# Fitting a minibinder to a helix-hairpin-helix protein

The binder covers a patch of helices and loops on a helix-hairpin-helix domain-containing protein from Phenylobacterium. On this surface, a tryptophan, a phenylalanine and several leucines offer nonpolar packing alongside acidic side chains.

Target sequence: MDLNTASVESMAKLVGLDRAYDLLLWRPYLDWSELGAVPGFGPALIAKLKTAGARIKLPGDPRTFCDQLNLPR

Starting binder, 89 residues: SSTFSRAETEAVFLDFVGPVVERIRQKHPDFTEADLEEAYRELEAVALEQVDRADYSDVAGSYRDFKKALGPKVKEVTGRITARKRAAQ

This is the structural model for those sequences.
Amino acid sequence: MDLNTASVESMAKLVGLDRAYDLLLWRPYLDWSELGAVPGFGPALIAKLKTAGARIKLPGDPRTFCDQLNLPR
Amino acid sequence: SSTFSRAETEAVFLDFVGPVVERIRQKHPDFTEADLEEAYRELEAVALEQVDRADYSDVAGSYRDFKKALGPKVKEVTGRITARKRAAQ
Repeated sequence: MDLNTASVESMAKLVGLDRAYDLLLWRPYLDWSELGAVPGFGPALIAKLKTAGARIKLPGDPRTFCDQLNLPR
Repeated sequence: SSTFSRAETEAVFLDFVGPVVERIRQKHPDFTEADLEEAYRELEAVALEQVDRADYSDVAGSYRDFKKALGPKVKEVTGRITARKRAAQ
């Protein structure tokens, strides 16, 4: 499961719907250090995500990353 | 059109603050409008400071740095308001 593209339903199965909405709101993620910034995400929950096989996949193209953020190119 | 201006950065960072405060409201039904205004002002100050520090040649890194500054402030302000409300009971 890629935290930048997974459905809210898939994320909710791991963290619950409330936290899944926060994961969606705080997208995109460059690395795991950003997860600690998301409200309700402490080390135990972050470790649970890693153990469940969650990944942070980055596009190699900065323009694709900006599109995920809805930022100007 | 590919360049990230200061004005665009400010708009993007400030536009994130509103939804974050709305999530605070949803999670804390006991917070008053004054409490939410206090949270908004503090998060807005973080956003404006991060606009001043942004590296406009590294848009993704600057947005990451903004979020990493904002998250701890969310925890701090919500914790303080919660503690204040408990003390007033």

The binder's first and third helices meet around target Trp26. Helix 1 also reaches the target's Asp18, Asp22, Leu25 and Leu71, while helix 3 lies against its Leu30, Glu34, Phe65 and Leu69.

All structures and effects on binding here are computed rather than measured, and reflect how a structure prediction model judges the interface. Each design makes one binder mutation in the reference, the best design so far, which is initially the starting binder.

## 1. Position 74

Methionine in place of Val74 is predicted to weaken binding. On helix 3, valine only grazes target Pro39, whereas methionine rests against both Pro39 and Trp26. The added packing does not explain the result, and valine stays.

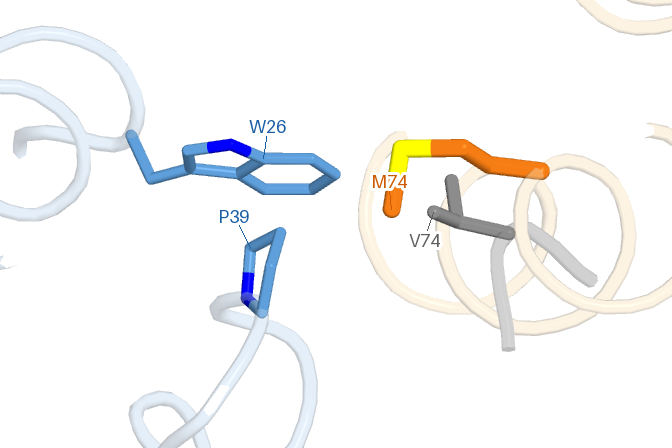
Methionine (orange) in place of Val74 (gray), with target Trp26 and Pro39 (blue). Here and below, any dashes link polar atoms that lie close in one sampled model; only those that persist from model to model count as bonds in the text.

## 2. Position 3

Arginine in place of Thr3 leaves predicted binding about the same. Threonine, in the binder's N-terminal loop, has no lasting target contact, and arginine merely brushes target Arg73. The reference is unchanged.

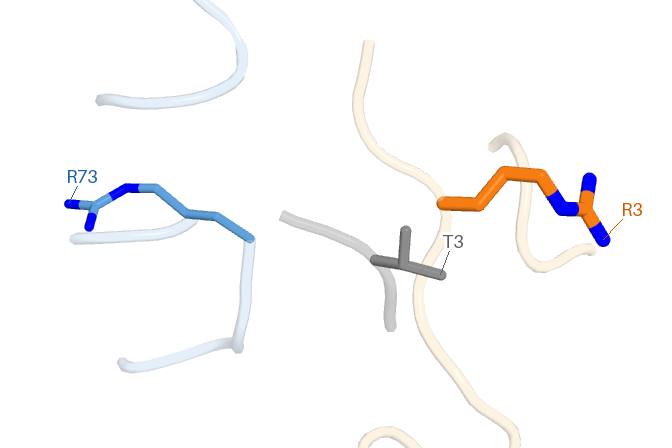
Arginine in place of Thr3, with target Arg73.

## 3. Position 1

With aspartate in place of Ser1, the modelled interaction hardly changes. The terminal serine has no steady partner, and aspartate meets target Arg63 only glancingly despite their opposite charges. Serine is retained.

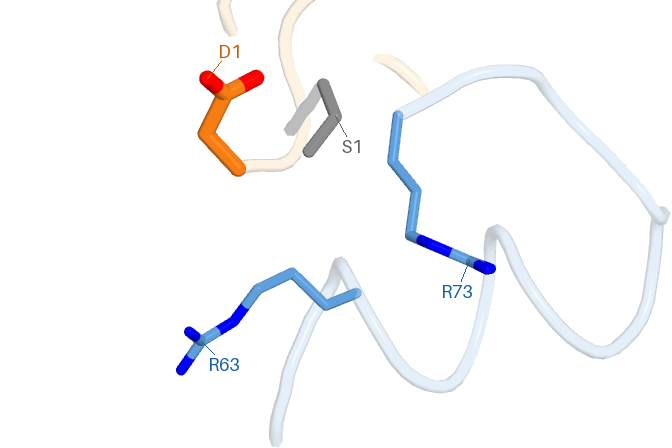
Aspartate in place of Ser1, with target Arg63 and Arg73.

## 4. Position 1

Glutamate in place of Ser1 is about as likely to bind as the reference, by the model. Like serine, the longer acid finds no consistent target contact, and it is not kept.

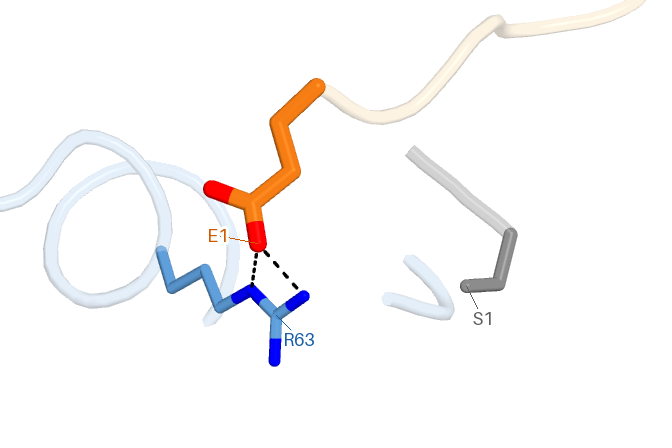
Glutamate in place of Ser1, with target Arg63.

## 5. Position 63

Phenylalanine in place of Tyr63 is predicted to strengthen binding, and this design becomes the reference. The helix 3 ring keeps target Leu69 but loses Pro28 in this model, while binder Val12 also reaches Leu69. Removing the hydroxyl may suit these nonpolar surroundings.

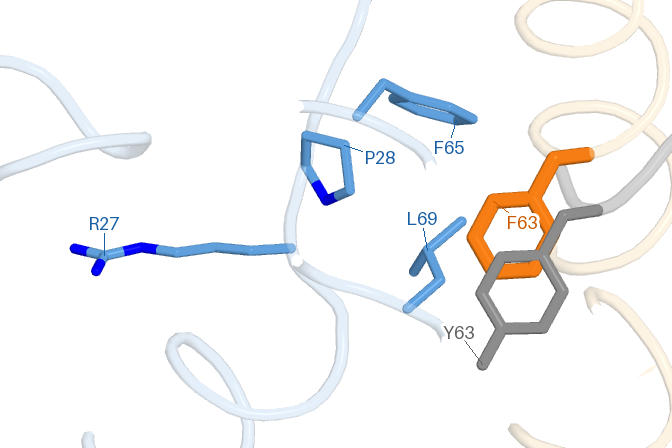
Phenylalanine in place of Tyr63, with target Pro28, Phe65 and Leu69.

## 6. Position 60

Serine in place of Ala60 is expected to make a much weaker binder. Alanine, on helix 3, sits against target Leu30 and Phe65; serine only skims Phe65 and Cys66. A hydroxyl probably fits this hydrophobic patch poorly, since it must give up water to enter.

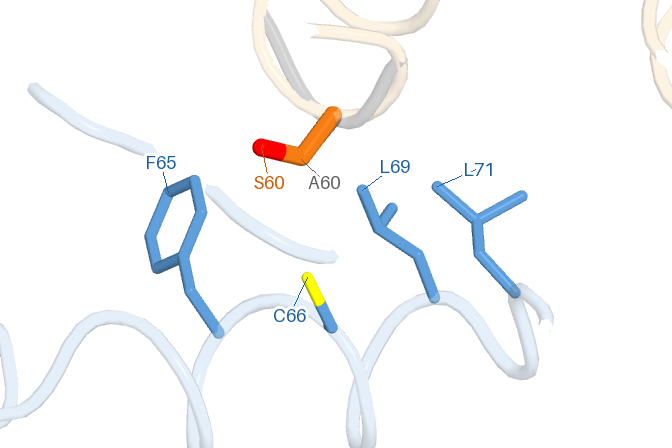
Serine in place of Ala60, with target Phe65 and Cys66.

## 7. Position 23

With threonine in place of Arg23, the modelled interaction gets weaker. From helix 1, arginine forms salt bridges to target Asp18 and Asp22 and hydrogen-bonds to the Asp18 backbone. Threonine instead meets target Tyr21, Leu24 and Leu25 as the binder shifts, which apparently cannot replace those polar bonds.

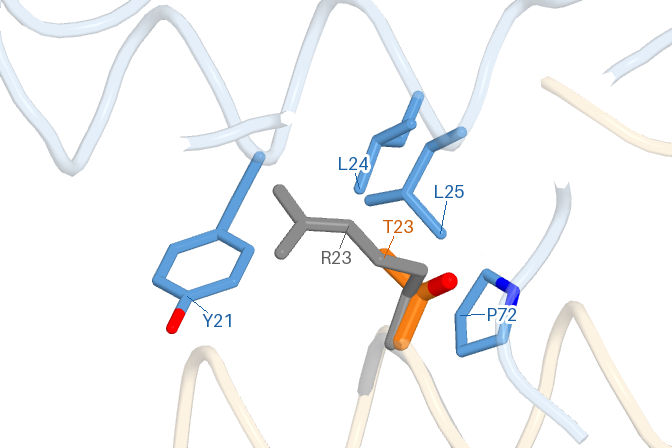
Threonine in place of Arg23, with target Tyr21, Leu24 and Leu25.

## 8. Position 67

Arginine in place of Lys67 makes the design far less likely to bind, by the model. This helix 3 lysine lies along target Trp26, hydrogen-bonds to the backbones of Trp26 and Pro28, and pairs with Glu34. With arginine, the binder cannot be placed reliably. The charge is conserved, so the site may require lysine's compact tip.

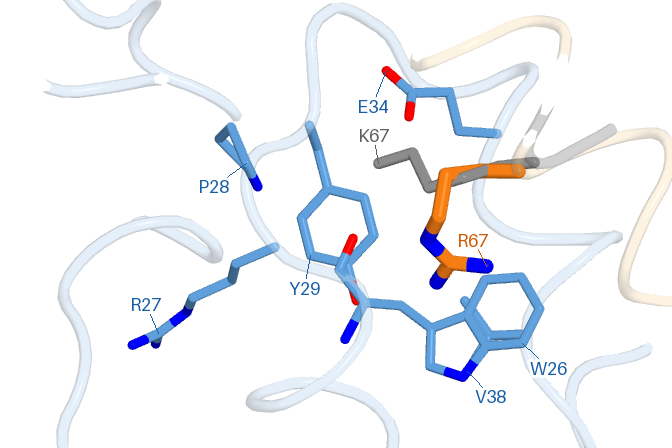
Arginine in place of Lys67, overlaid on the reference pose, with target Trp26, Pro28 and Glu34.

## 9. Position 64

Isoleucine in place of Arg64 is predicted to weaken binding sharply. In the reference, this helix 3 arginine lies against target Leu30 and Glu34 and forms a salt bridge with Asp31. Isoleucine retains only Leu30 and the binder moves, suggesting that nonpolar packing alone is insufficient here.

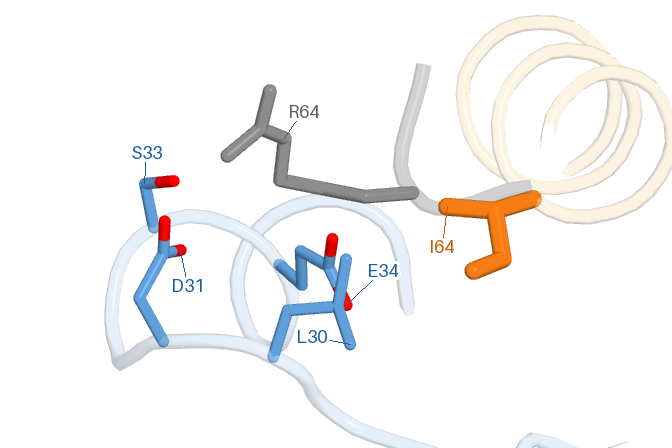
Isoleucine in place of Arg64, with target Leu30, Asp31 and Glu34.

## 10. Position 16

Valine in place of Phe16 gives a far weaker modelled interaction. The helix 1 ring presses against target Leu25 and Trp26, and without it the model finds no dependable arrangement. Valine is probably too short to fill that space.

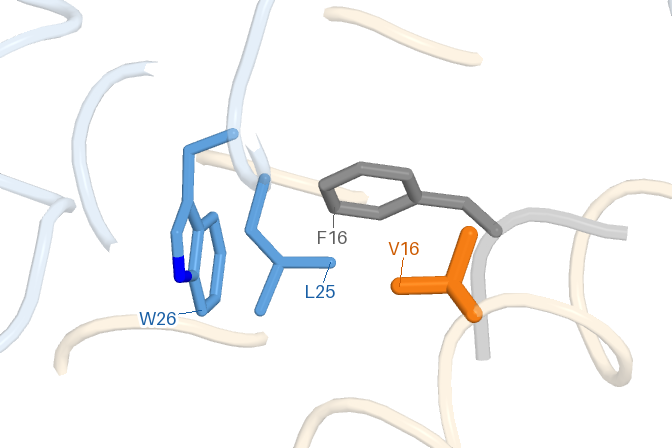
Valine in place of Phe16, with target Leu25 and Trp26.

## 11. Position 60

Leucine in place of Ala60 is expected to make a stronger binder, and it joins Phe63 in the reference. It preserves alanine's contacts with target Leu30 and Phe65 and extends to Leu69. Together with the serine result, this suggests a hydrophobic site with room to spare.

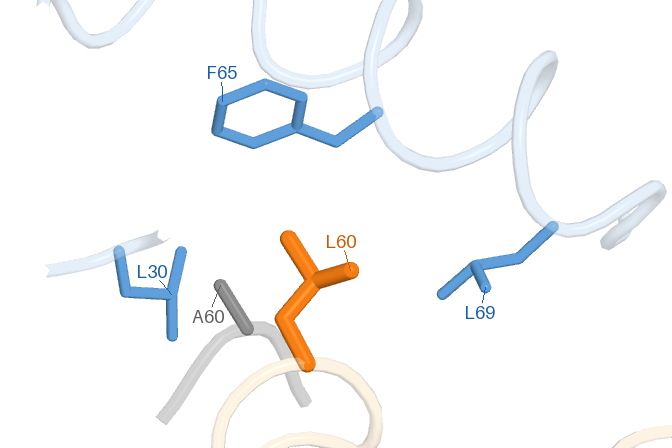
Leucine in place of Ala60, with target Leu30, Phe65 and Leu69.

## 12. Position 71

With asparagine in place of Gly71, predicted binding is much weaker. Glycine, on helix 3, lightly touches target Trp26 and Ala37. Asparagine leans on Trp26 and hydrogen-bonds to the Ala37 backbone, but the binder shifts, and its Phe4 loses target Leu71. A side chain here may crowd the interface.

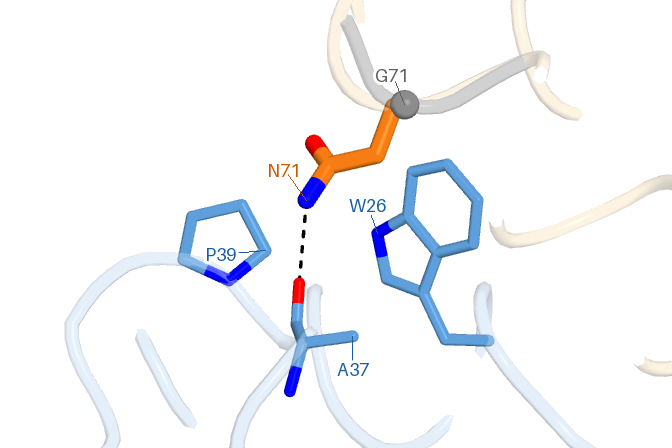
Asparagine in place of Gly71, with target Trp26, Ala37 and Pro39.

## 13. Position 4

Methionine in place of Phe4 has little effect on predicted binding, so phenylalanine stays. This loop residue keeps target Leu71 while giving up Pro72, which suggests that another large nonpolar side chain can serve.

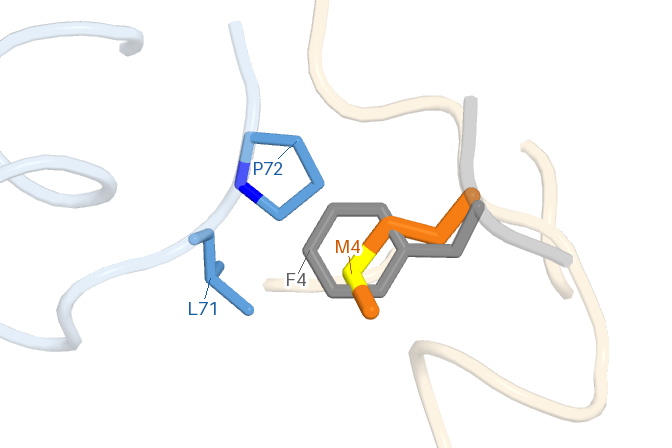
Methionine in place of Phe4, with target Leu71 and Pro72.

## 14. Position 64

Asparagine in place of Arg64 is less likely to bind, by the model. It maintains the packing against target Leu30 and Glu34 and adds a hydrogen bond to Glu34. That neutral bond seems not to make up for the lost salt bridge to target Asp31.

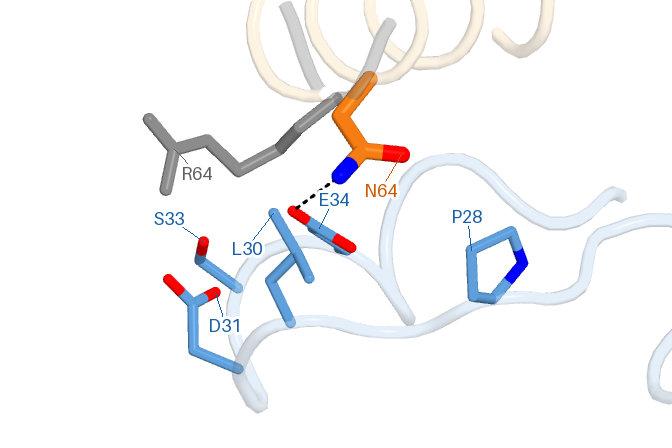
Asparagine in place of Arg64, with target Leu30, Asp31 and Glu34.

## 15. Position 70

Tyrosine in place of Leu70 is predicted to weaken binding greatly. Leucine, on helix 3, rests on target Trp26, whereas tyrosine has no stable target contact. The binder repositions and its Phe16 also leaves Trp26, perhaps because the bulkier side chain does not fit.

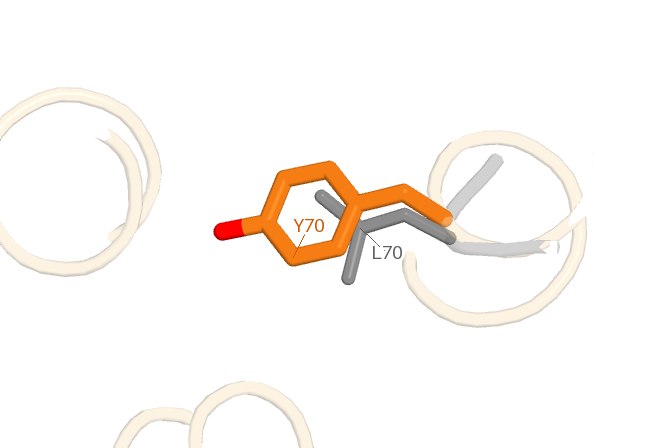
Tyrosine in place of Leu70, with the old binder overlaid on the new pose.

## 16. Position 23

With alanine in place of Arg23, the design is expected to be a far weaker binder. The bonds to target Asp18 and Asp22 disappear, leaving alanine against Leu25 in a shifted complex. As with threonine, the movement suggests that arginine holds helix 1 in register.

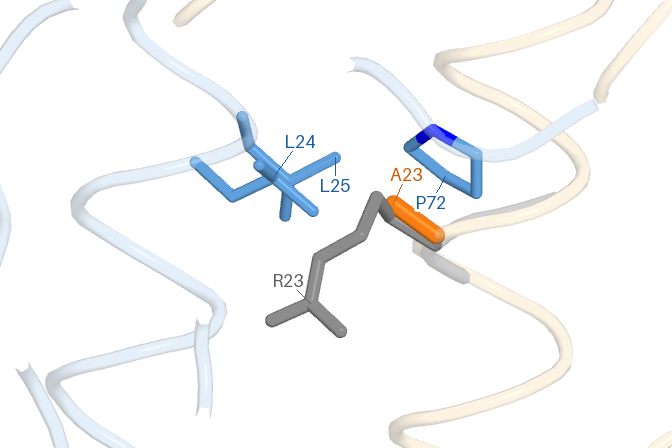
Alanine in place of Arg23, with target Leu24 and Leu25.

## 17. Position 2

With leucine in place of Ser2, the modelled interaction gets stronger, and the mutation enters the reference. Serine makes only faint contact with target Cys66, Pro72 and Arg73. Leucine settles against target Pro62 and Arg63, plausibly giving the N-terminal loop a nonpolar foothold.

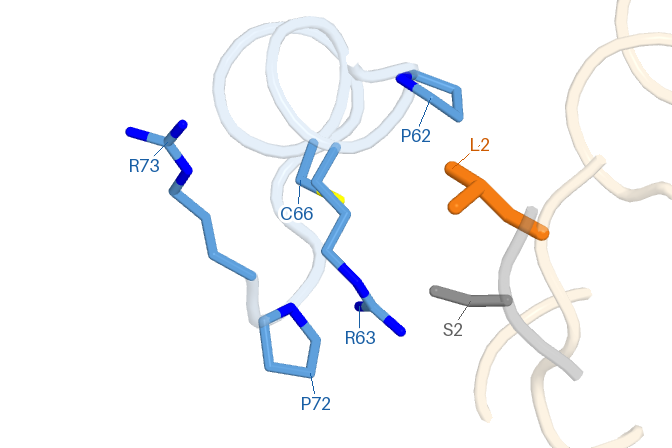
Leucine in place of Ser2, with target Pro62, Arg63 and Cys66.

## 18. Position 64

Valine in place of Arg64 is much less likely to bind, by the model. It still meets target Leu30 and Glu34 but cannot pair with Asp31. Every replacement tried here loses that salt bridge, and the two branched nonpolar ones fare worst, consistent with an acidic site that prefers positive charge.

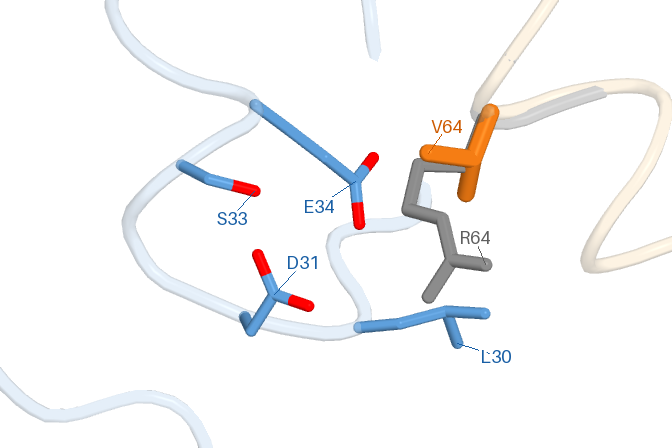
Valine in place of Arg64, with target Leu30, Asp31 and Glu34.

## What this target wants from a binder

Design 17 is the best overall. It carries leucine in place of Ser2, leucine in place of Ala60 and phenylalanine in place of Tyr63, and is expected to be a much stronger binder than the starting design.

Final sequence: SLTFSRAETEAVFLDFVGPVVERIRQKHPDFTEADLEEAYRELEAVALEQVDRADYSDVLGSFRDFKKALGPKVKEVTGRITARKRAAQ

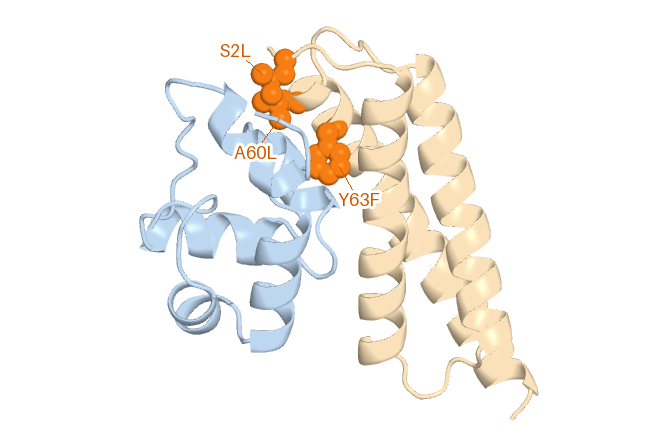
The final complex, with the target pale blue, the binder pale orange and the mutated side chains as orange spheres.

The predictions favor a close nonpolar fit around target Trp26, supplied by binder Phe16, Val20 and Leu70, with Gly71 leaving room. They also favor hydrophobic side chains across the target's Leu30, Phe65 and Leu69, namely leucine at binder position 60 and phenylalanine at 63. In the N-terminal loop, leucine is preferred at 2, phenylalanine or methionine serves at 4, and the charges tried at 1 and 3 make little difference.

The target's acids appear to need well-placed positive partners: binder Arg23 for Asp18 and Asp22, binder Arg64 for Asp31, and binder Lys67 for Glu34 and the nearby backbone.

The predictions argue against neutral replacements at binder positions 23 and 64, arginine at 67, serine at 60, a smaller side chain at 16, and added bulk at 70, 71 or 74. Several of these make new contacts and still weaken modelled binding, so judge each local gain against the whole interface.